# Minibinder variants against a Bacteroidota ADP-ribose pyrophosphatase

Target ADP-ribose pyrophosphatase: MMSSYLQNLRTLIGTRKVIHPGARIIMENDEGDILMIRRTDNGAWGLPAGSLEENEDIEGCIRREVREETGLELLHLEVIGISSRPERESVRYPNGDQVQYFTVEFYSNSWEGKFYSDSDEVSDIRFFPVDDMDRLPPQEWATFESLIYYRATGRIRLR

Starting 64-residue minibinder: NMGLSFSQRLSAARPYLRRLLKLAFPDVSAERIDEYLDYADKHEVDLLDGQDVDYEGIRKWLDQ

The two are predicted to dock like this:
């Protein structure tokens, strides 16, 4: 996750753990394939995601992150969950920075635009069919669990 | 969620559950995953309560 707000905060507090809002999204096309981005730093595939910046709300955050990471403009959004468990939402970055995220989880099946990444942290963008989704790290599975709960009950998943 | 039975809720979620289980068990056939989902429906194994999925328990079932 990229954040100029967090980068600036680090000049004041060093690597100490912060608790920070973020967003993550499942984007599903008409074939049921899931949009994934590949991280430059470790080559891993994952869902589009990012940290809240100053002066934006969380819906603005995920729209900006998707635009920056994929070039796409979301046309419809649903909130499917909130994920805040420390064991699933904590990150220690290579430089020692520590974040515990409070993550709003989104779903969309409607967007426009062409693939383009304006982010140095994204090296590839693809839709993955069900048979080829085993590249997703288990930490990302929680958002699919939220989607399942949301579809089954009509309620967002709070964890 | 107004009066939907367990089976109705499982049916609505089934495409997504199949996808999740294929992610978790890539070595397992689609047919075997559907057998588990049929078992879960029949025995009301509650995959839909908002808790973590019990992947270890499912693996044990799949390995029978």

The site centres on a helical stretch of the target from Trp141 to Thr153, flanked by Glu28, a loop including Val130 and Met133, and a strand carrying Arg157 and Arg159. The binder meets it with helix 1, a loop around residues 48 to 53, and Tyr55 in helix 3. All structures are computed, and every binding outcome is a prediction from a modelled interface, not a measurement. Each round edits the incumbent, the best binder so far.

## Helix 1 and the binder loop

Round 1 tests Leu17Phe/Asp52Leu. In helix 1, Leu17 rests against target Ile148, while loop residue Asp52 forms salt bridges with target Arg85, Arg88, Arg157 and Arg159. The variant is predicted to be a poorer binder than the starting design. It cannot be placed reliably on the target. Lost charge pairing is a plausible cause, but the two edits are not separated.

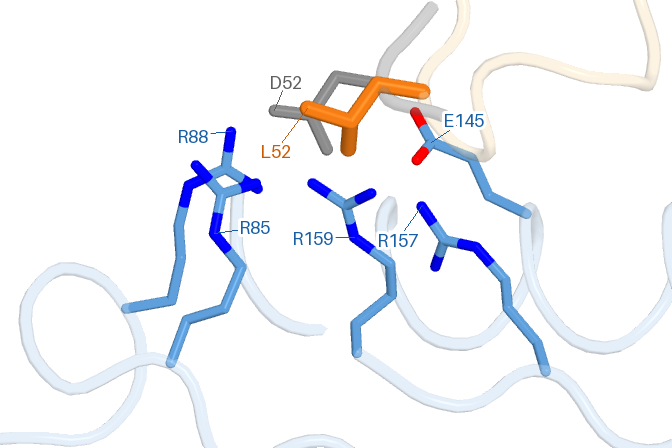
Asp52Leu near target Arg85, Arg88, Glu145, Arg157 and Arg159, with the old side chain gray, the new one orange and target residues blue. In every panel, a dashed line is a polar contact in that particular model; the text counts only contacts that most of the models share.

Round 2 makes Ala13Val/Leu23Phe in helix 1, where Ala13 touches target Ala152 and Leu23 meets target Met133 and Leu136. In the model, this variant performs far better and becomes the incumbent. Val13 lies against target Ile148 and Arg151, and Phe23 against target Trp141. Binder Tyr16 gains a hydrogen bond to target Glu28 and contact with Val130 and Phe144. The helix may be better seated, although this round alone cannot credit either edit.

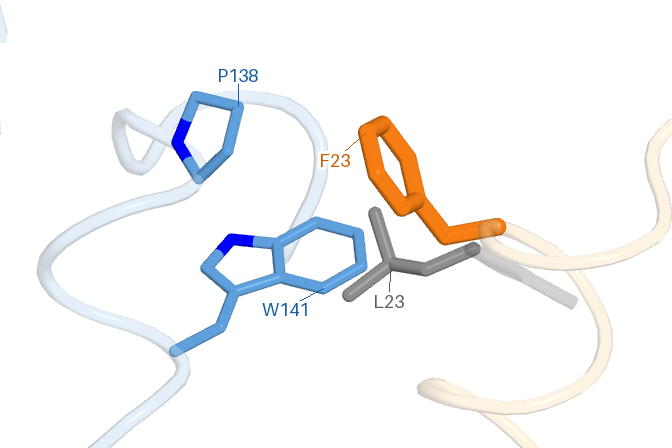
Leu23Phe beside target Pro138 and Trp141, with the old binder laid onto the new pose.

Round 3 introduces Leu20Trp/Asp52Gln. Leu20 in helix 1 contacts target Trp141, and Asp52 pairs with target Arg157 and Arg159. The combination is a large setback for predicted binding. No dependable pose emerges, so crowding by the indole and loss of the negative charge both remain conjectures.

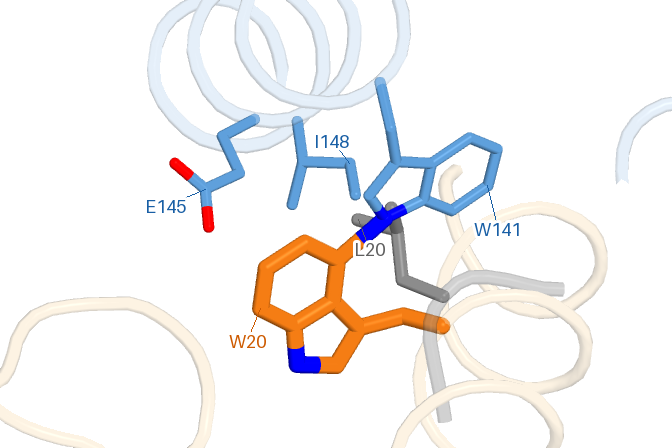
Leu20Trp with target Trp141, Glu145 and Ile148.

Round 4 places Leu48Ile/Gly50Ala in the loop, where Leu48 leans on target Tyr149 and Gly50 only grazes it. The result is expected to bind less well than the incumbent. Ile48 meets target Ala152 instead, the binder shifts, and its Tyr16 loses target Val130 and Phe144. A change in loop shape may therefore disturb packing in helix 1.

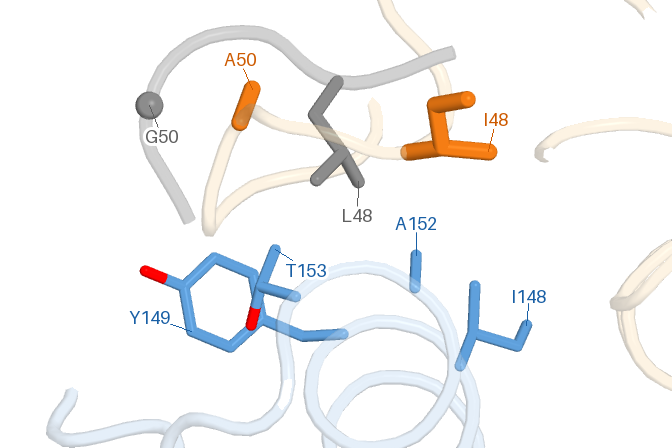
Leu48Ile/Gly50Ala with target Ile148, Tyr149, Ala152 and Thr153.

Round 5 applies Phe23Leu, restoring the starting residue where the ring touches target Trp141. The variant is predicted to perform better than the incumbent and replaces it. Leu23 also touches Trp141, so the contacts do not explain the gain. The new incumbent differs from the start only by Ala13Val, which assigns the earlier improvement to valine, probably through fuller packing against target Ile148 and Arg151.

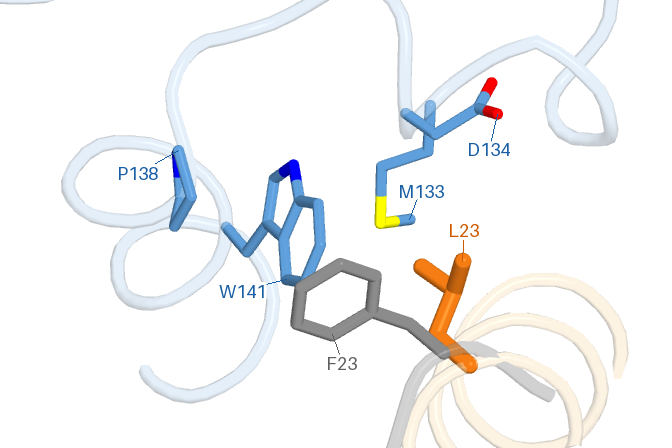
Phe23Leu with target Met133, Asp134, Pro138 and Trp141.

Round 6 tests Asp52Ile alone. The aspartate bridges to target Arg157 and Arg159, while sitting near the like charge of target Glu145. The edit is a large setback for computed binding, and the binder's placement becomes uncertain. Attraction to the arginines appears to outweigh any repulsion from the glutamate, and a hydrocarbon side chain cannot supply it.

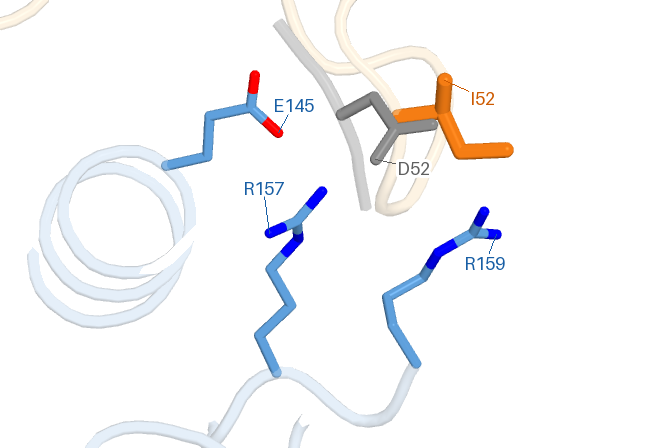
Asp52Ile with target Glu145, Arg157 and Arg159.

## Contacts with the target's helix and strands

Round 7 combines Asn1Gln/Tyr16Met. The terminal Asn1 brushes target Ala152 and Thr153. Tyr16, in helix 1, hydrogen-bonds to target Glu28 and nestles among Val130, Phe144, Leu147 and Ile148. The prediction is a far poorer binder than the incumbent. Met16 keeps the helical partners but loses Glu28 and Val130, while Gln1 has no stable contact. The missing ring and hydroxyl seem the likelier cause, though they are not isolated here.

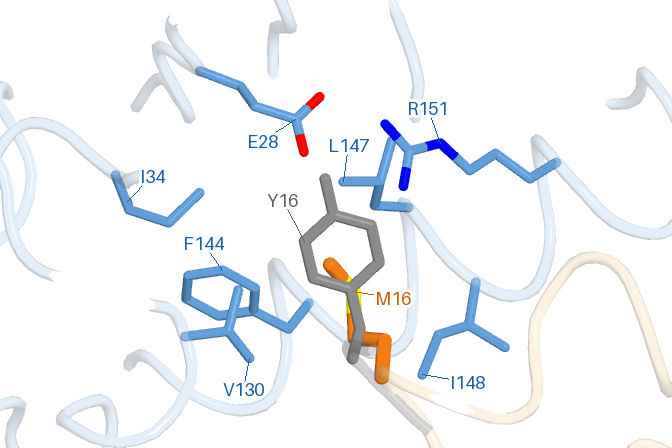
Tyr16Met with target Glu28, Val130, Phe144, Leu147 and Ile148.

Round 8 makes Leu23Val/Gln51Ser. Leu23 touches target Trp141, while loop residue Gln51 lies along target Tyr149, Arg157 and Arg159 and hydrogen-bonds to the backbone of target Leu158. In the model, the variant performs far worse than the incumbent. Val23 still reaches Trp141, and Ser51 retains a main-chain bond to Arg157 but loses Leu158 and Arg159. Serine is probably too short, although valine may share the cost.

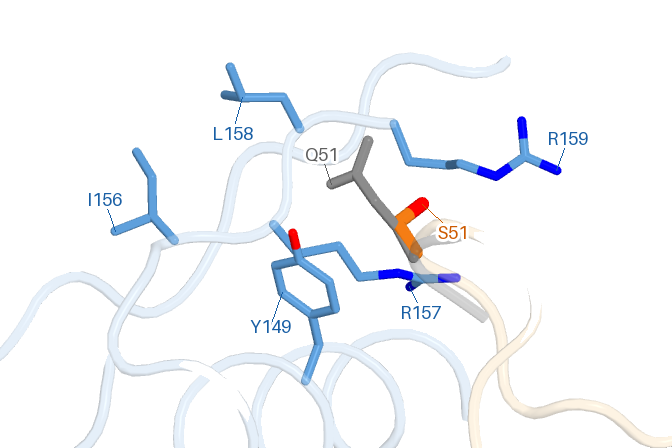
Gln51Ser with target Tyr149, Arg157, Leu158 and Arg159.

Round 9 introduces Tyr16Glu, replacing the residue that links target Glu28 to the nonpolar patch around Phe144. This is a large setback for predicted binding. Glu16 forms a salt bridge with target Arg151 but keeps only Ile148 of its former partners, and the binder moves. Together with the methionine variant, this suggests that the position needs both broad packing and a hydrogen-bond donor for Glu28.

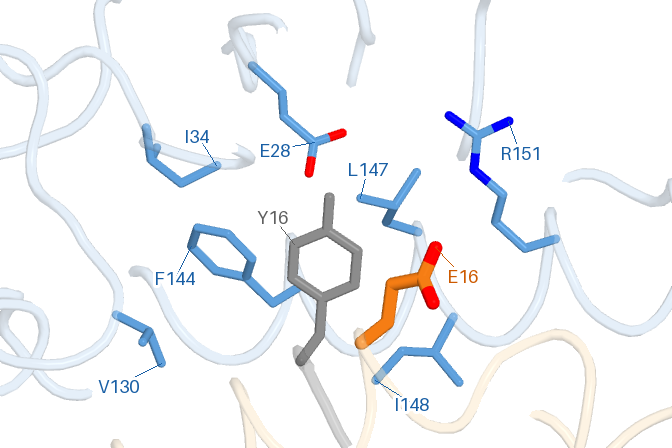
Tyr16Glu with target Glu28, Phe144, Ile148 and Arg151.

Round 10 tests Arg9Lys/Tyr55Leu. Arg9 in helix 1 touches target Ala152 and hydrogen-bonds to its backbone, while Tyr55 in helix 3 rests on target Glu145 and hydrogen-bonds to it. The pair is expected to give a poorer binder than the incumbent. Lys9 only skims target Arg151 and Ala152, and Leu55 makes no lasting contact. Either lost hydrogen bond could contribute.

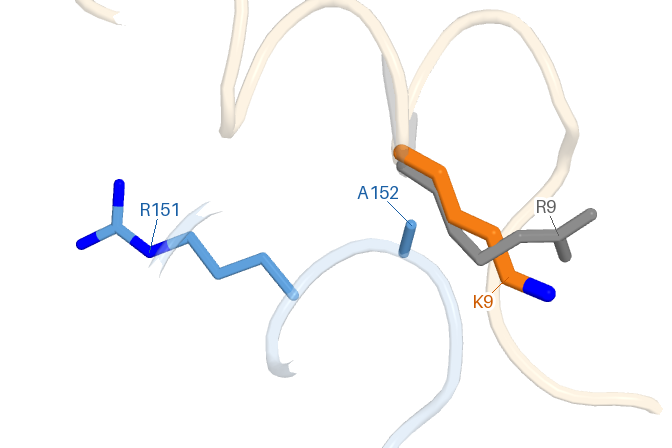
Arg9Lys with target Arg151 and Ala152.

Round 11 makes Leu17Tyr, at a helix 1 contact with target Ile148. The variant is computed to perform far worse than the incumbent. Tyr17 still touches Ile148, but binder Val53 no longer does, and binder Arg9 loses its hydrogen bond to target Ala152. An aromatic ring may be too bulky here, which would also fit the phenylalanine variant of round 1.

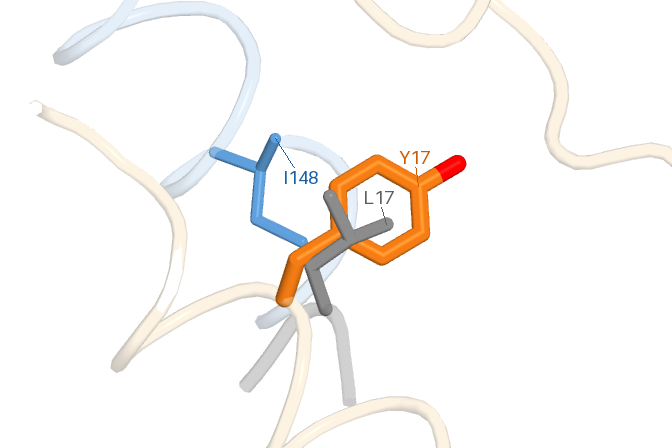
Leu17Tyr beside target Ile148.

Round 12 pairs Val13Ile/Gln51Asp. Val13 sits against target Ile148 and Arg151, and Gln51 spans target Tyr149 and the strand from Arg157 to Arg159. Together the edits are a setback for modelled binding. Ile13 keeps the same partners, whereas Asp51 loses the bond to target Leu158 and the packing against Arg157. Binder Arg9 also leaves target Ala152. Either extra bulk at 13 or the missing amide at 51 could be responsible.

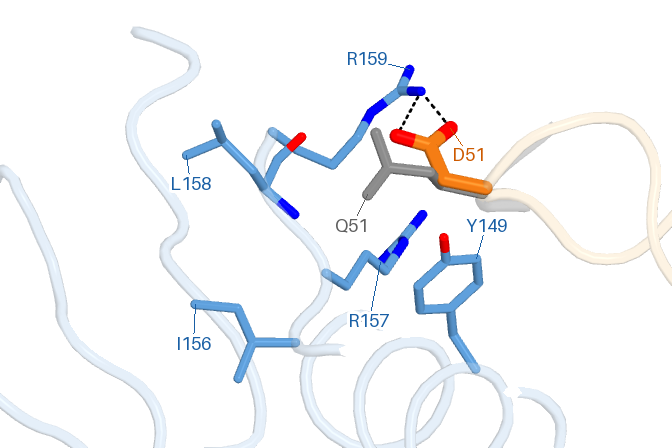
Gln51Asp with target Tyr149, Arg157, Leu158 and Arg159.

## The flanks of the interface

Round 13 introduces Arg19Ser/Asp52Leu. Arg19 in helix 1 runs along target Val130, Asp131 and Met133 and forms a salt bridge with Asp134; Asp52 pairs with target Arg157 and Arg159. The predicted result is a poorer binder than the incumbent. Ser19 reaches only Val130, bonding to its backbone, and Leu52 merely rests on Arg159. A pose is thus possible without Asp52, but a new salt bridge from binder Arg18 to target Asp131 apparently does not offset the losses.

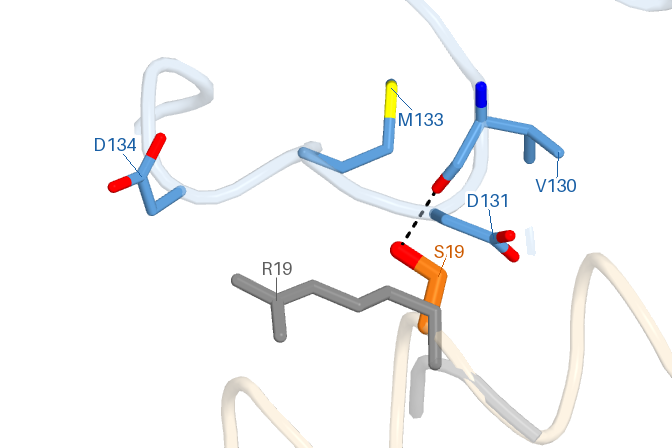
Arg19Ser with target Val130, Asp131, Met133 and Asp134.

Round 14 tests Arg9Leu, at the residue that hydrogen-bonds to the backbone of target Ala152. The variant is predicted to perform worse than the incumbent. Leu9 still touches Ala152, but its side chain cannot donate a hydrogen bond, and binder Arg19 loses its hold on target Asp131. With the lysine variant, this suggests that arginine's reach and polar tip suit this edge.

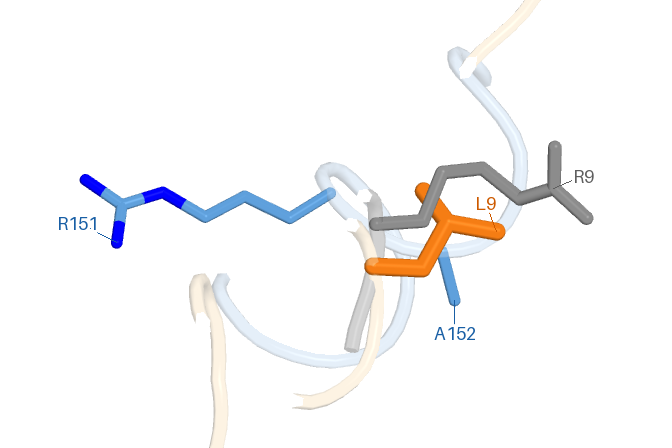
Arg9Leu with target Arg151 and Ala152.

Round 15 makes Asn1Gln/Gln51Asp. Asn1 lightly contacts target Ala152 and Thr153, and Gln51 bonds to target Arg157 and Leu158. The combination is a setback for computed binding. Gln1 remains marginal, while Asp51 gains a salt bridge with target Arg159 but again loses Leu158. Added charge seems a poor substitute for glutamine's hydrogen bond, though position 51 is not edited alone.

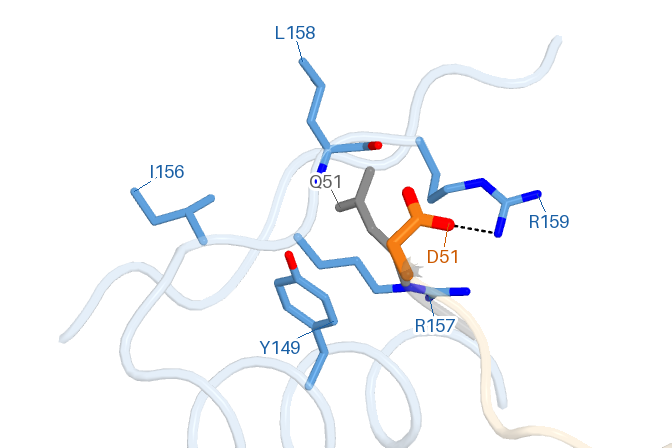
Gln51Asp beside target Tyr149 and Ile156 through Arg159.

Round 16 places Arg19Met/Ala24Lys in helix 1. Arg19 hydrogen-bonds to the backbone of target Asp131 and pairs with Asp134, while Ala24 has no consistent partner. The variant is predicted to be a better binder than the incumbent and is carried forward. Met19 settles among target Val130, Met133, Leu136 and Phe144, and binder Leu20 gains target Trp141 and Glu145. Lys24 only grazes Trp141. Nonpolar packing by methionine is a plausible reason, but neither edit is tested separately.

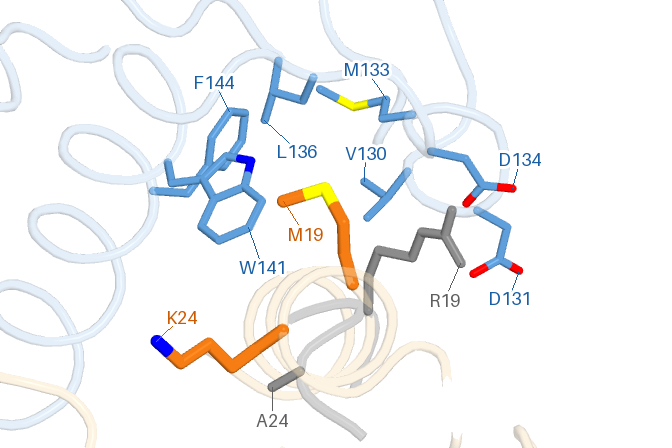
Arg19Met/Ala24Lys with target Val130, Met133, Asp134, Leu136, Trp141 and Phe144.

Round 17 tests Met19Asn/Gly50Ala. Met19 occupies that nonpolar patch, and Gly50 lies at the edge of target Tyr149. In the model, the variant performs worse than the incumbent. Asn19 keeps target Val130 and hydrogen-bonds to Asp131, but gives up Met133, Leu136 and Phe144. Ala50 stays peripheral, while binder Leu48 moves from target Tyr149 to Ala152. Lost packing at 19 may be the cause, though the similar move in round 4 also makes Gly50Ala a suspect.

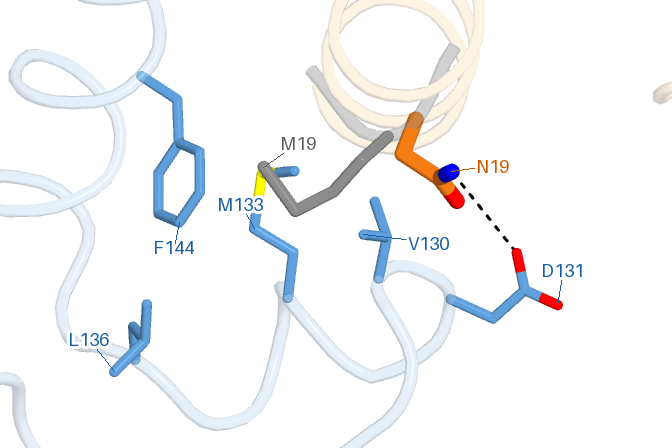
Met19Asn with target Val130, Asp131, Met133, Leu136 and Phe144.

## The whole interface

The best design overall comes from round 16. It carries Ala13Val/Arg19Met/Ala24Lys, has a confidently modelled interface, and is predicted to bind far better than the start.

Final sequence: NMGLSFSQRLSAVRPYLRMLLKLKFPDVSAERIDEYLDYADKHEVDLLDGQDVDYEGIRKWLDQ

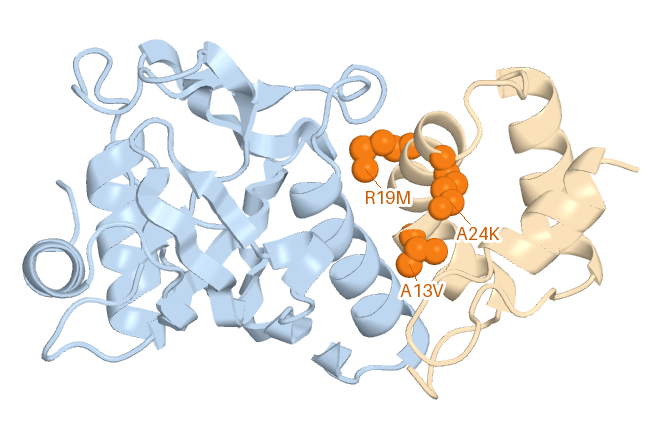
The final complex, with the target pale blue, the binder pale orange and side chains that differ from the start as orange spheres.

The predictions favor a largely nonpolar face on binder helix 1. Valine at 13, the clearest single gain, and leucine at 17 cover target Ile148, while leucines at 20 and 23 meet target Trp141. Tyrosine at 16 combines broad packing with a hydrogen bond to target Glu28. Methionine at 19, favored together with Lys24, reaches the patch around target Leu136 and Phe144.

Elsewhere they favor specific polar contacts: glutamine at 51 for the backbone of target Leu158, and aspartate at 52 for target Arg157 and Arg159. Binder Arg9 is worth keeping, although its hydrogen bond is absent from the final model, and paired edits give weaker support for Leu48, Gly50 and Tyr55. The models disfavor aromatic residues at 17 and 23 and possibly 20, methionine or glutamate at 16, and removal of the charge at 52. Short polar residues at 19 or 51 also appear only in variants predicted to bind less well.